Mutations in a Two-Helix Minibinder Against a DUF2299 Domain-Containing Protein

The binder covers a mixed surface of its target, the DUF2299 domain-containing protein from Ignisphaera. Helices supply a largely greasy strip edged with charged side chains, strands add more greasy and aromatic residues, and loops add polar groups and exposed backbone. No laboratory measurement enters here: the structures and the binding outcomes are all computational predictions, and whether any design really binds is unknown.

Target sequence: MFEEEFIGVEWVKKVEELLKGFGARFEAEESVRIHVGDVIVEVSESGGGFAIALSIEIPKSLSLEDVDRCANAYRDMLKLLVKSGTEPSYELDTSIGYTFLRATIELKDVSEVLDLLRKMLS

On the target's helices, the covered surface runs from Leu64 to Lys83 and includes Asp68, Ala71, Tyr74, Arg75, Leu78 and Lys79. The strands contribute Ile58, Tyr90, Leu92, Thr99 and Leu101, and the loops contribute Pro59 to Ser63 and Gly85 to Pro88. The binder is a minibinder of 81 residues whose two helices supply the contacts. The modelling does not settle on a placement for the starting design, so its contacts cannot be read.

Starting binder: MKERIERRVDRLSELIKKVLKLFRKIFKKKKKKKKKDDDDDDEDKDEDDEEVDEALRKFFITLFMIHFYFFRKLLKKLKGN

The predicted pose of the binder on its target:
Amino acid sequence: MFEEEFIGVEWVKKVEELLKGFGARFEAEESVRIHVGDVIVEVSESGGGFAIALSIEIPKSLSLEDVDRCANAYRDMLKLLVKSGTEPSYELDTSIGYTFLRATIELKDVSEVLDLLRKMLS
Amino acid sequence: MKERIERRVDRLSELIKKVLKLFRKIFKKKKKKKKKDDDDDDEDKDEDDEEVDEALRKFFITLFMIHFYFFRKLLKKLKGN
């Protein structure tokens, strides 16, 4: 007997409901990707819990416009981290020819995810 | 309240922009001198700009890593105390 798993995971629906309340721009599939300006905030499952990762892209071509965009994105990422009141871990992701500066916060359950998102988006 | 830190972040963003613009200008100036030995035609700068952009990207990443190290210490201080 096979049971087809529901694609809209319950935690995703809870995060979507919160984000719609804030009028946030997001895409949701197996994870939820939130666009806060040029900062990408991604919520995903991690090791039996959850992770919220804030990423900014460092493009290959750093024209003057790209420098402005990167600096502004970094500023916005730092402001989100200040609002979160949480100490993130740091990583540099260079897969697939792109460079992302990423700050990651590990969380135990959906309740902590929702609380942290409320802090960052409010 | 973390308004003071947010103001520091704003000032840092402006400083970072100025430093990177200056560094880019210096690197392009060096590449321009090197290119002047070449020929007379319309110069395609894509290859030279890529080298300059790669150097700027590495400098940018290094600057962010150093700043993030001190920022984490500041966040830890606020959370712990």
């Amino acid at each position: 007997m096979f049971e087809e798993e529901f694609i809209g995971v319950e935690w995703v629906k809870k995060v979507e409901e919160l984000l719609k309340g804030f009028g946030a721009r997001f895409e949701a599939e197996e994870s939820v990707r939130i666009h806060v300006g040029d900062v990408i905030v991604e919520v995903s499952e991690s090791g039996g819990g959850f992770a919220i990762a804030l990423s900014i892209e460092i493009p290959k071509s750093l024209s003057l416009e790209d420098v402005d965009r990167c600096a502004n994105a970094y500023r916005d990422m730092l402001k989100l981290l200040v609002k979160s009141g949480t100490e993130p871990s740091y990583e540099l992701d260079t897969s697939i020819g792109y460079t992302f500066l990423r700050a990651t916060i590990e969380l135990k359950d959906v309740s902590e995810v929702l609380d942290l998102l409320r802090k960052m988006l409010s | 309240m973390k308004e003071r830190i947010e103001r520091r972040v704003d000032r840092l963003s402006e400083l970072i922009k100025k430093v990177l613009k200056l560094f880019r200008k210096i690197f392009k100036k060096k590449k321009k001198k090197k290119k002047k030995d070449d020929d007379d035609d319309d110069e395609d700068k894509d290859e030279d700009d890529e080298e300059v952009d790669e150097a700027l990207r590495k400098f940018f990443i290094t600057l962010f890593m150093i700043h993030f190290y001190f920022f984490r210490k500041l966040l830890k201080k606020l959370k712990g105390n």

Each design below is compared with the running best, which at first is the starting binder.

1. Q: On the binder, arginine 11 to tyrosine (helix 1) and methionine 65 to asparagine (helix 2) are made together. How does the design compare with the start?
A: It is a better predicted binder and becomes the running best, carrying both mutations. Asn65 hydrogen-bonds to the target's Tyr90 and rests against it, while Tyr11 has no steady contact with the target. With no reliable earlier pose to compare, and two mutations made at once, the gain cannot be assigned to either.

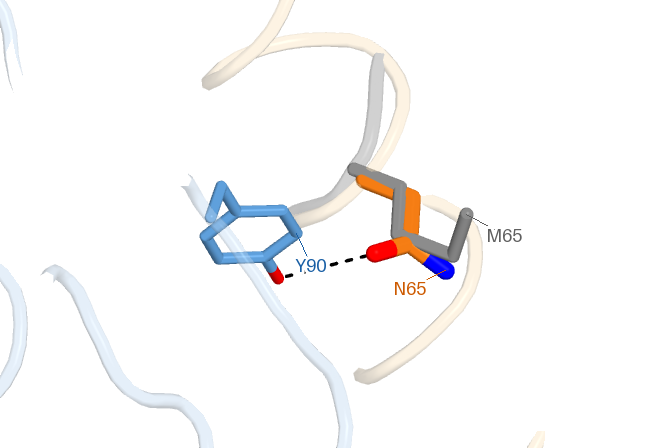
Close-up of methionine 65 to asparagine with the target's Tyr90; the old side chain is gray, the new one orange and the target's residue blue. Here and below, any dashes link polar atoms that lie close in one sampled model; some don't hold up in repeat predictions, and the text doesn't count them.

2. Q: Serine 13, on helix 1, faces the target's Ala71 and Arg75. What does serine 13 to isoleucine do?
A: The design is a better predicted binder, and Ile13 is carried forward. The serine hydrogen-bonds to the backbone of Ala71 and touches Arg75; the isoleucine gives up that bond but lies against Ala71, Tyr74 and Arg75. A larger, greasy side chain probably suits this patch better than a small polar one. Elsewhere, the binder's Phe60 and Phe64 now reach Ala71.

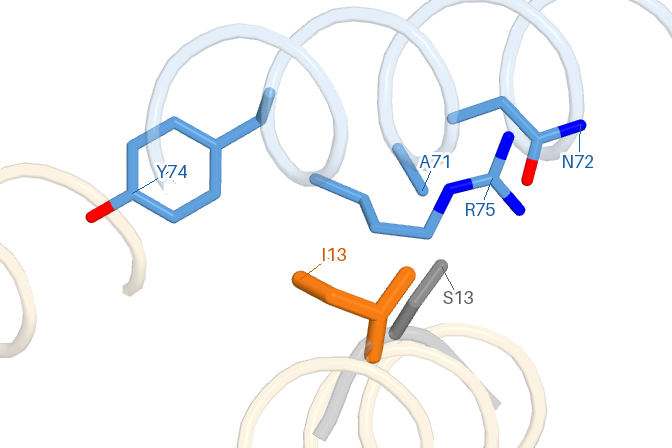
Close-up of serine 13 to isoleucine with the target's Ala71, Asn72, Tyr74 and Arg75.

3. Q: Two positions on helix 2 change together: aspartate 53 to phenylalanine and isoleucine 61 to histidine. Does the pair help?
A: No, this is a far poorer predicted binder, and the running best stands. In the running best, Asp53 sits against the target's loop at Ser61, Leu62 and Ser63, and Ile61 covers Leu92 and Thr99. The mutated design has no dependable pose, so its new contacts are unknown. Putting a more polar histidine where isoleucine meets Leu92 may contribute, but the two mutations are not separated.

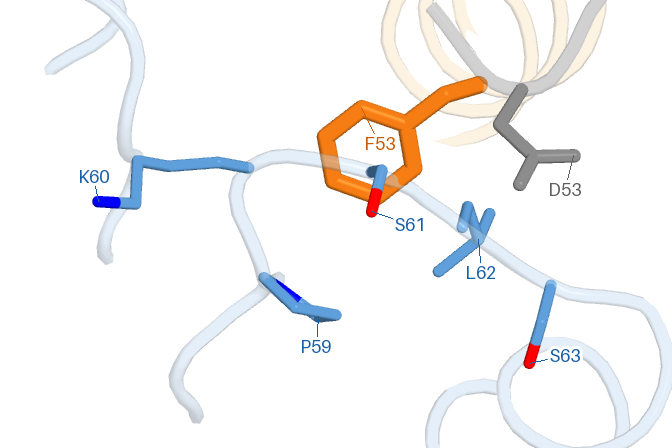
Close-up of aspartate 53 to phenylalanine, the variant laid onto the earlier design's pose, with the target's Pro59, Lys60, Ser61, Leu62 and Ser63.

4. Q: Valine 9, on helix 1, lies over the target's Arg75 and Leu78. What follows from valine 9 to tryptophan?
A: The result is a far poorer predicted binder, and valine 9 stays. The model loses its confident placement, so nothing shows where the tryptophan would go. One plausible reading is size: the indole is much bulkier than the valine it replaces.

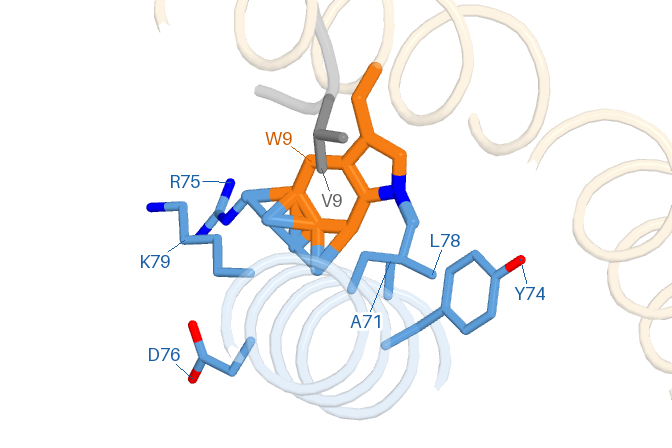
Close-up of valine 9 to tryptophan with the target's Ala71, Tyr74, Arg75, Asp76, Leu78 and Lys79.

5. Q: Lysine 17 to arginine (helix 1) is combined with arginine 57 to isoleucine (helix 2). Where does this leave the design?
A: It is a far poorer predicted binder, and neither mutation is kept. Beforehand, Lys17 lies along Asp68 and Ala71 and hydrogen-bonds to Asn72, despite having the like charge of Arg75 nearby. Arg57 bonds to the backbone of Pro59 and to Thr99, and rests on Lys60. The new pose is not trustworthy. Isoleucine's side chain cannot form hydrogen bonds like arginine's, which may matter, though the lysine change is not ruled out.

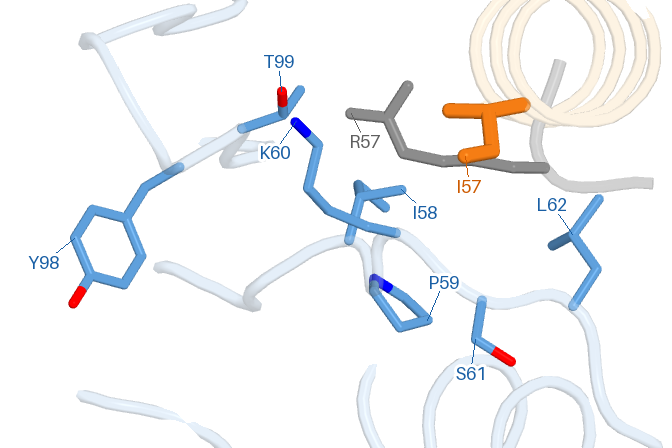
Close-up of arginine 57 to isoleucine with the target's Ile58, Pro59, Lys60, Ser61, Leu62, Tyr98 and Thr99.

6. Q: Phenylalanine 64, on helix 2, nestles against the target's Ala71 and Tyr74. What happens with phenylalanine 64 to lysine?
A: The design becomes a far poorer predicted binder, so the phenylalanine remains. The whole pose shifts, and Lys64 ends up against Tyr90 instead. Asp10 gains a salt bridge with Arg75, but Lys2 and Glu6 lose their contacts with Val82, Lys83 and Lys79. A charged side chain is probably a poor substitute for a greasy one at this spot.

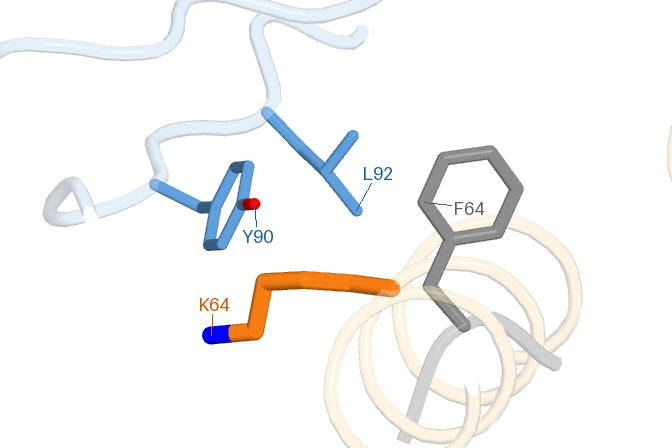
Close-up of phenylalanine 64 to lysine, the old binder laid onto the new pose, with the target's Tyr90 and Leu92.

7. Q: Valine 9 to tyrosine (helix 1) and isoleucine 61 to valine (helix 2) are tried as a pair. Better or poorer?
A: Poorer, as a predicted binder, and the running best is unchanged. Tyr9 keeps Leu78 but loses Arg75, while Val61 gives up Leu92 and Thr99 for a faint touch on Ile58. Contacts from Lys2, Glu6 and Asp10 to the target's Lys79 and Lys83 also go. Valine is smaller than isoleucine, which fits the thinner contact at 61, but the share of each mutation is unknown.

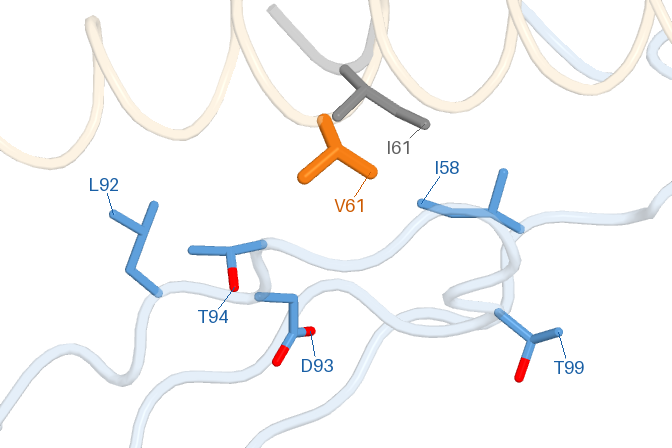
Close-up of isoleucine 61 to valine with the target's Ile58, Leu92, Asp93, Thr94 and Thr99.

8. Q: On helix 2, arginine 57 to histidine comes with lysine 76 to arginine. How does the design fare?
A: It is a poorer predicted binder and is set aside. His57 still bonds to Thr99 and the backbone of Pro59, and it also touches Ile58 and Thr99. Arg76 stays by Glu87 and adds a salt bridge to it. The local contacts therefore look sound and do not explain the drop; the only loss listed elsewhere is Phe64 against Ala71.

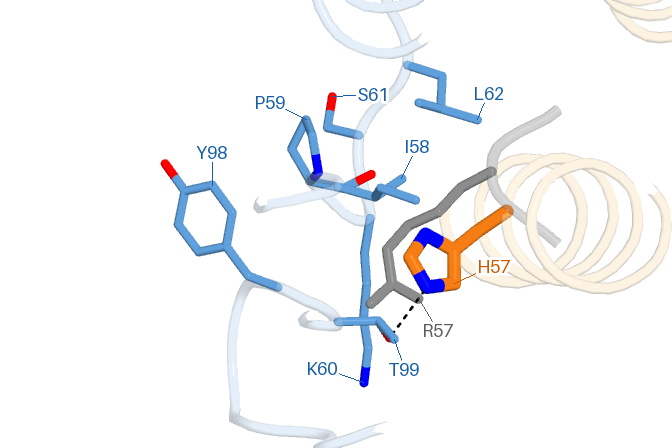
Close-up of arginine 57 to histidine with the target's Ile58, Pro59, Lys60, Ser61, Leu62, Tyr98 and Thr99.

9. Q: Position 64 returns, this time as phenylalanine 64 to leucine. Does the smaller greasy side chain serve?
A: It does: the design is a better predicted binder and becomes the running best with Leu64 in place. The side chain keeps Tyr74 and trades Ala71 for the target's Leu101. Glu6 gains Val82, whereas Lys21 loses Val67 and Phe60 loses Ala71. Leucine stays greasy while being less bulky, which may suit the spot.

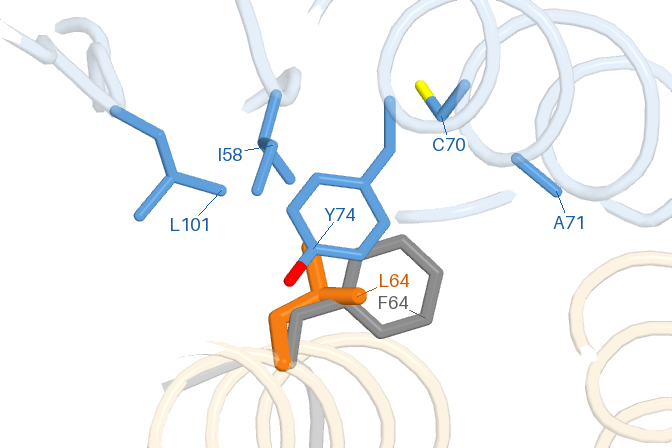
Close-up of phenylalanine 64 to leucine with the target's Ile58, Cys70, Ala71, Tyr74 and Leu101.

10. Q: Arginine 72, on helix 2, sits by the target's loop at Glu87 and Pro88. What does arginine 72 to phenylalanine bring?
A: It brings a poorer predicted binder, and the arginine is retained. Arg72 forms a salt bridge with Glu87 and hydrogen-bonds to the backbone of Pro88; Phe72 only grazes both residues. Phe68 also loses Pro88. The likely cause is charge, since phenylalanine has none to offer Glu87.

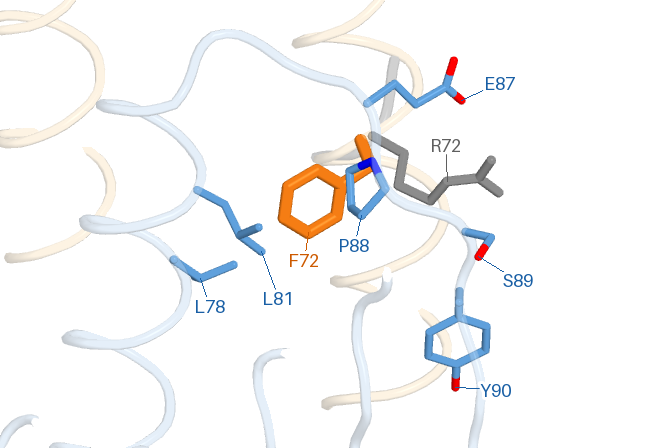
Close-up of arginine 72 to phenylalanine with the target's Leu78, Leu81, Glu87, Pro88, Ser89 and Tyr90.

11. Q: Lysine 21, on helix 1, is paired with the target's Asp68. Does lysine 21 to arginine change the outcome?
A: Hardly: the design is about as good a predicted binder, and the running best keeps its lysine. The salt bridge with Asp68 survives, although contact with the target's Leu64 is lost. Both side chains carry a positive charge, which probably explains the near tie.

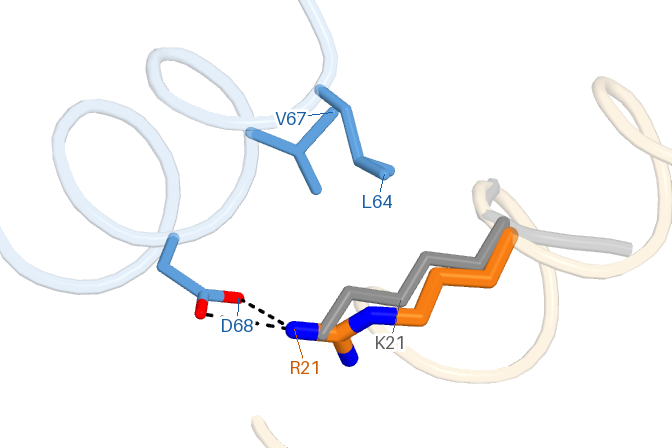
Close-up of lysine 21 to arginine with the target's Leu64, Val67 and Asp68.

12. Q: Aspartate 44, on helix 2, has no steady contact with the target. What does aspartate 44 to leucine do?
A: Very little; the two designs are on a par as predicted binders, and the aspartate stays. Leu44 does not meet the target either, which is consistent with the small effect. The one listed change is that the binder's Leu56 no longer reaches Val67.

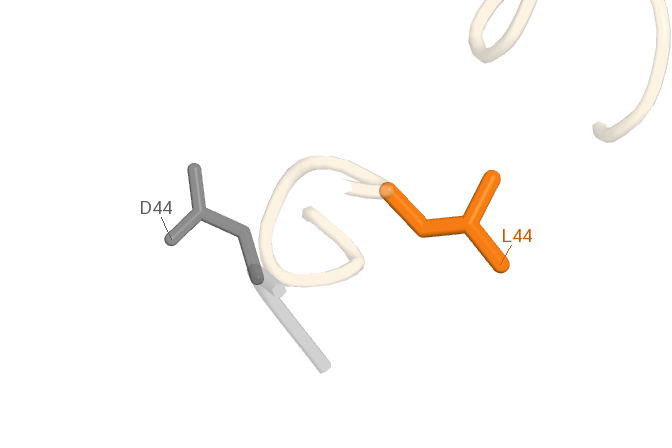
Close-up of aspartate 44 to leucine, the old binder laid onto the new pose; no target residue is close enough to be drawn.

13. Q: Isoleucine 13 now lies over Ala71, Tyr74 and Arg75. What comes of isoleucine 13 to arginine?
A: A far poorer predicted binder, so isoleucine 13 is kept. Arg13 does find partners, with a salt bridge to Asp68 and a hydrogen bond to Asn72, but it loses Tyr74 and places a like charge near Arg75. Lys2, Glu6 and Lys17 each lose a contact too. The new polar bonds evidently do not make up for putting a positive charge on this patch.

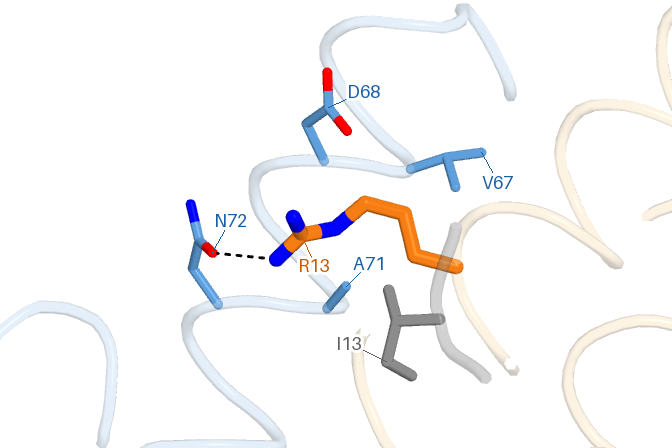
Close-up of isoleucine 13 to arginine, the old binder laid onto the new pose, with the target's Val67, Asp68, Ala71 and Asn72.

14. Q: Lysine 17 to methionine (helix 1) is joined by phenylalanine 60 to leucine (helix 2). What is the result?
A: Again the design is a far poorer predicted binder, and both original residues stay. Met17 still covers Asp68 and Ala71 and removes the like charge near Arg75, but it loses the hydrogen bond to Asn72. Leu60 only lightly meets Ile58, Leu62 and Cys70, where the phenylalanine packs firmly. Methionine cannot replace lysine's charge and leucine is smaller than phenylalanine, so either change could be responsible.

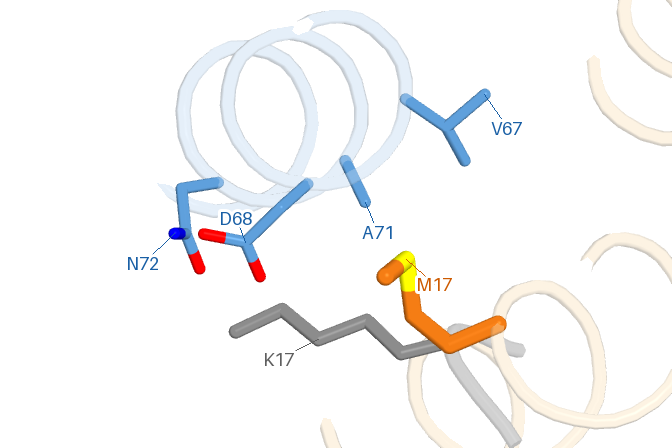
Close-up of lysine 17 to methionine with the target's Val67, Asp68, Ala71 and Asn72.

15. Q: Leucine 20 to tryptophan (helix 1) is made with leucine 64 to alanine (helix 2), both on the binder. How does this compare?
A: It is much the poorer predicted binder, and the running best holds. Before the change, Leu20 rests on Val67, and Leu64 on Tyr74 and Leu101. Afterwards no pose is reliable enough to interpret. Alanine offers far less greasy surface than leucine and tryptophan is much larger, but the pair leaves their effects tangled.

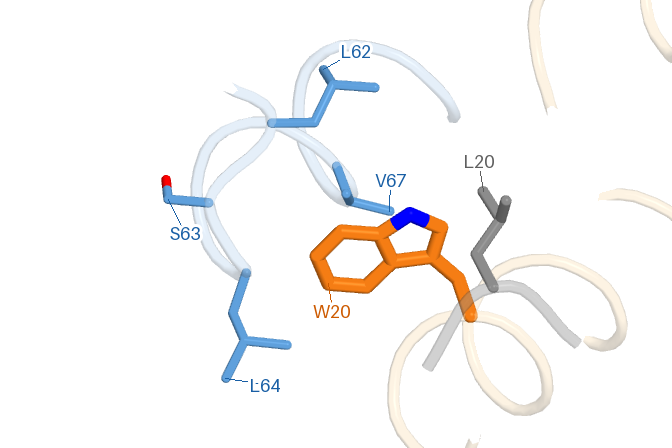
Close-up of leucine 20 to tryptophan with the target's Leu62, Ser63, Leu64 and Val67.

16. Q: Two neighbors along helix 1 change: glutamate 6 to methionine and valine 9 to isoleucine. Do they improve the design?
A: Yes, it is a better predicted binder, and both mutations enter the running best. Met6 keeps Lys79 and Val82 and adds Lys83; Ile9 keeps Arg75 and Leu78 and adds Lys79. Lys2 loses its hydrogen bond to the backbone of Lys83. The added greasy contact may account for the gain, but the two contributions cannot be told apart.

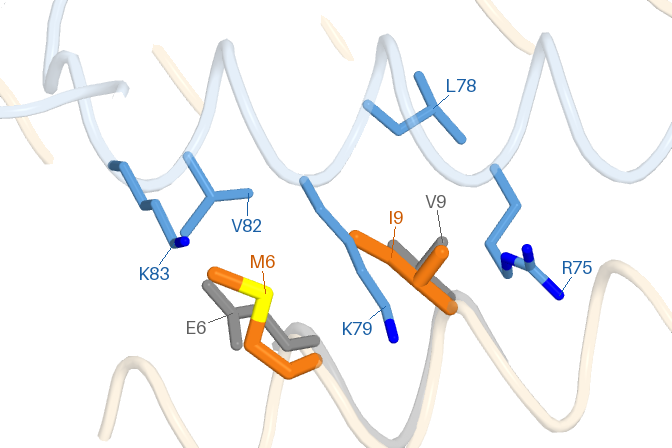
Close-up of valine 9 to isoleucine and glutamate 6 to methionine with the target's Arg75, Leu78, Lys79, Val82 and Lys83.

17. Q: On helix 2, phenylalanine 68 to tyrosine accompanies lysine 77 to leucine. Which way does the design move?
A: Downward, to a poorer predicted binder, and neither mutation is adopted. Phe68 is surrounded by Tyr74, Leu78, Leu81, Pro88 and Tyr90, yet Tyr68 keeps only Tyr90. Arg72 also loses its bond to the backbone of Pro88. Tyrosine's added polar hydroxyl may suit these greasy surroundings less well. Position 77 has no steady contact before or after, though its part is not tested alone.

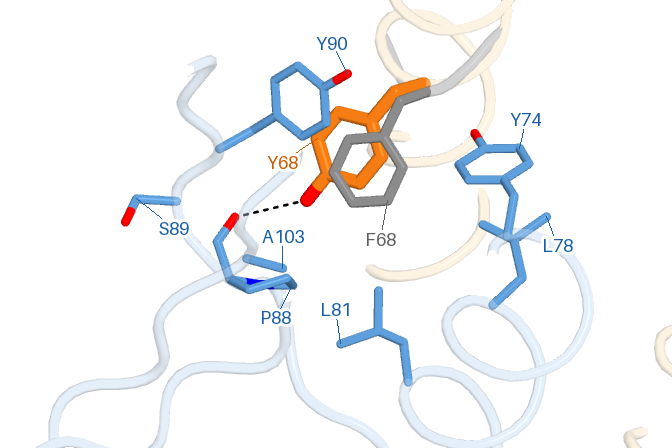
Close-up of phenylalanine 68 to tyrosine with the target's Tyr74, Leu78, Leu81, Pro88, Ser89, Tyr90 and Ala103.

18. Q: Arginine 57 to histidine appears again, now with phenylalanine 27 to isoleucine on helix 1. What is the outcome?
A: The design is about equal to the running best as a predicted binder, and is not carried forward. His57 keeps its bonds to Thr99 and the backbone of Pro59 and touches Ile58, but it loses the bond to the backbone of Lys60. Position 27 meets nothing on the target in either form. Histidine can still hydrogen-bond, which may be why so little changes.

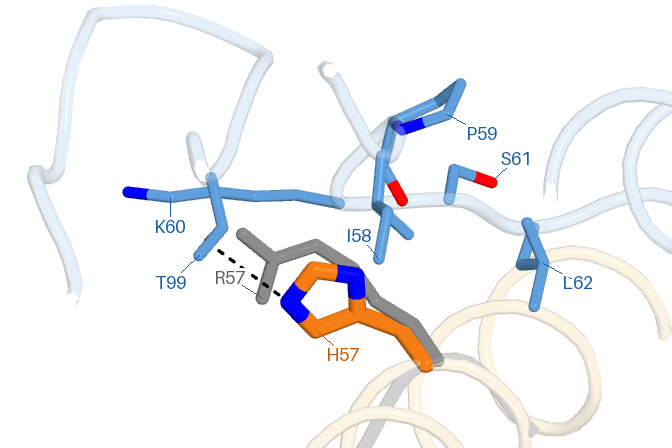
Close-up of arginine 57 to histidine with the target's Ile58, Pro59, Lys60, Ser61, Leu62 and Thr99.

The overall best is therefore the design from question 16, a far better predicted binder than the start. It carries Met6, Ile9, Tyr11, Ile13, Leu64 and Asn65, and its predicted pose is confident.

Final binder: MKERIMRRIDYLIELIKKVLKLFRKIFKKKKKKKKKDDDDDDEDKDEDDEEVDEALRKFFITLLNIHFYFFRKLLKKLKGN

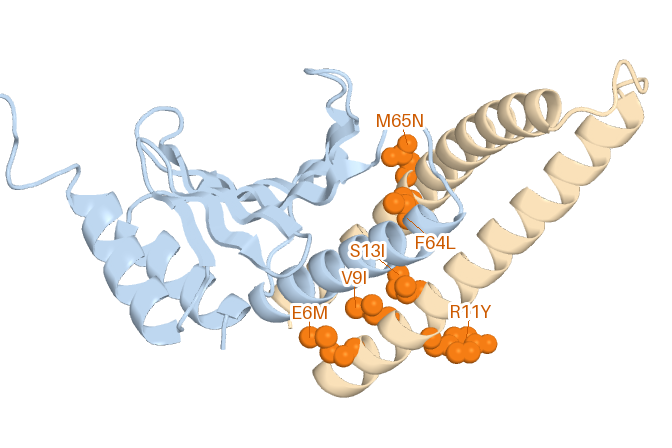
The whole final complex, with the target pale blue, the binder pale orange, and the side chains that differ from the start as orange spheres.

What does this target want from a binder? The predictions favor a greasy core with polar and charged contacts around it. On helix 1, position 13 calls for a greasy side chain such as isoleucine against Ala71, Tyr74 and Arg75; serine is poorer and arginine far poorer. Position 9 favors a modest aliphatic residue over Arg75 and Leu78: tryptophan alone is far poorer, while the evidence against tyrosine and for isoleucine comes from paired mutations. Methionine at 6 shares that last uncertainty.

On helix 2, position 64 wants leucine beside Tyr74 and Leu101. Phenylalanine is acceptable but poorer, and lysine is a poor choice; alanine looks unpromising, though only in a pair. Phenylalanine at 60 and 68 and isoleucine at 61 fill greasy contacts, and every pair that alters one of them is predicted to be poorer.

Around this core, Arg72 is worth keeping for Glu87, and position 21 needs a positive charge for Asp68, from lysine or arginine alike. Lysine at 17 and aspartate at 53 are prudent to keep, though neither is tested alone. Position 57 favors a side chain that can hydrogen-bond to the loop at Pro59 and to Thr99: arginine is the safe choice, and histidine is sometimes tolerated. Above all, the predictions advise against placing charge on the greasy patches at 13 and 64, against a bulky tryptophan at 9, and against giving up the charged partner of Glu87.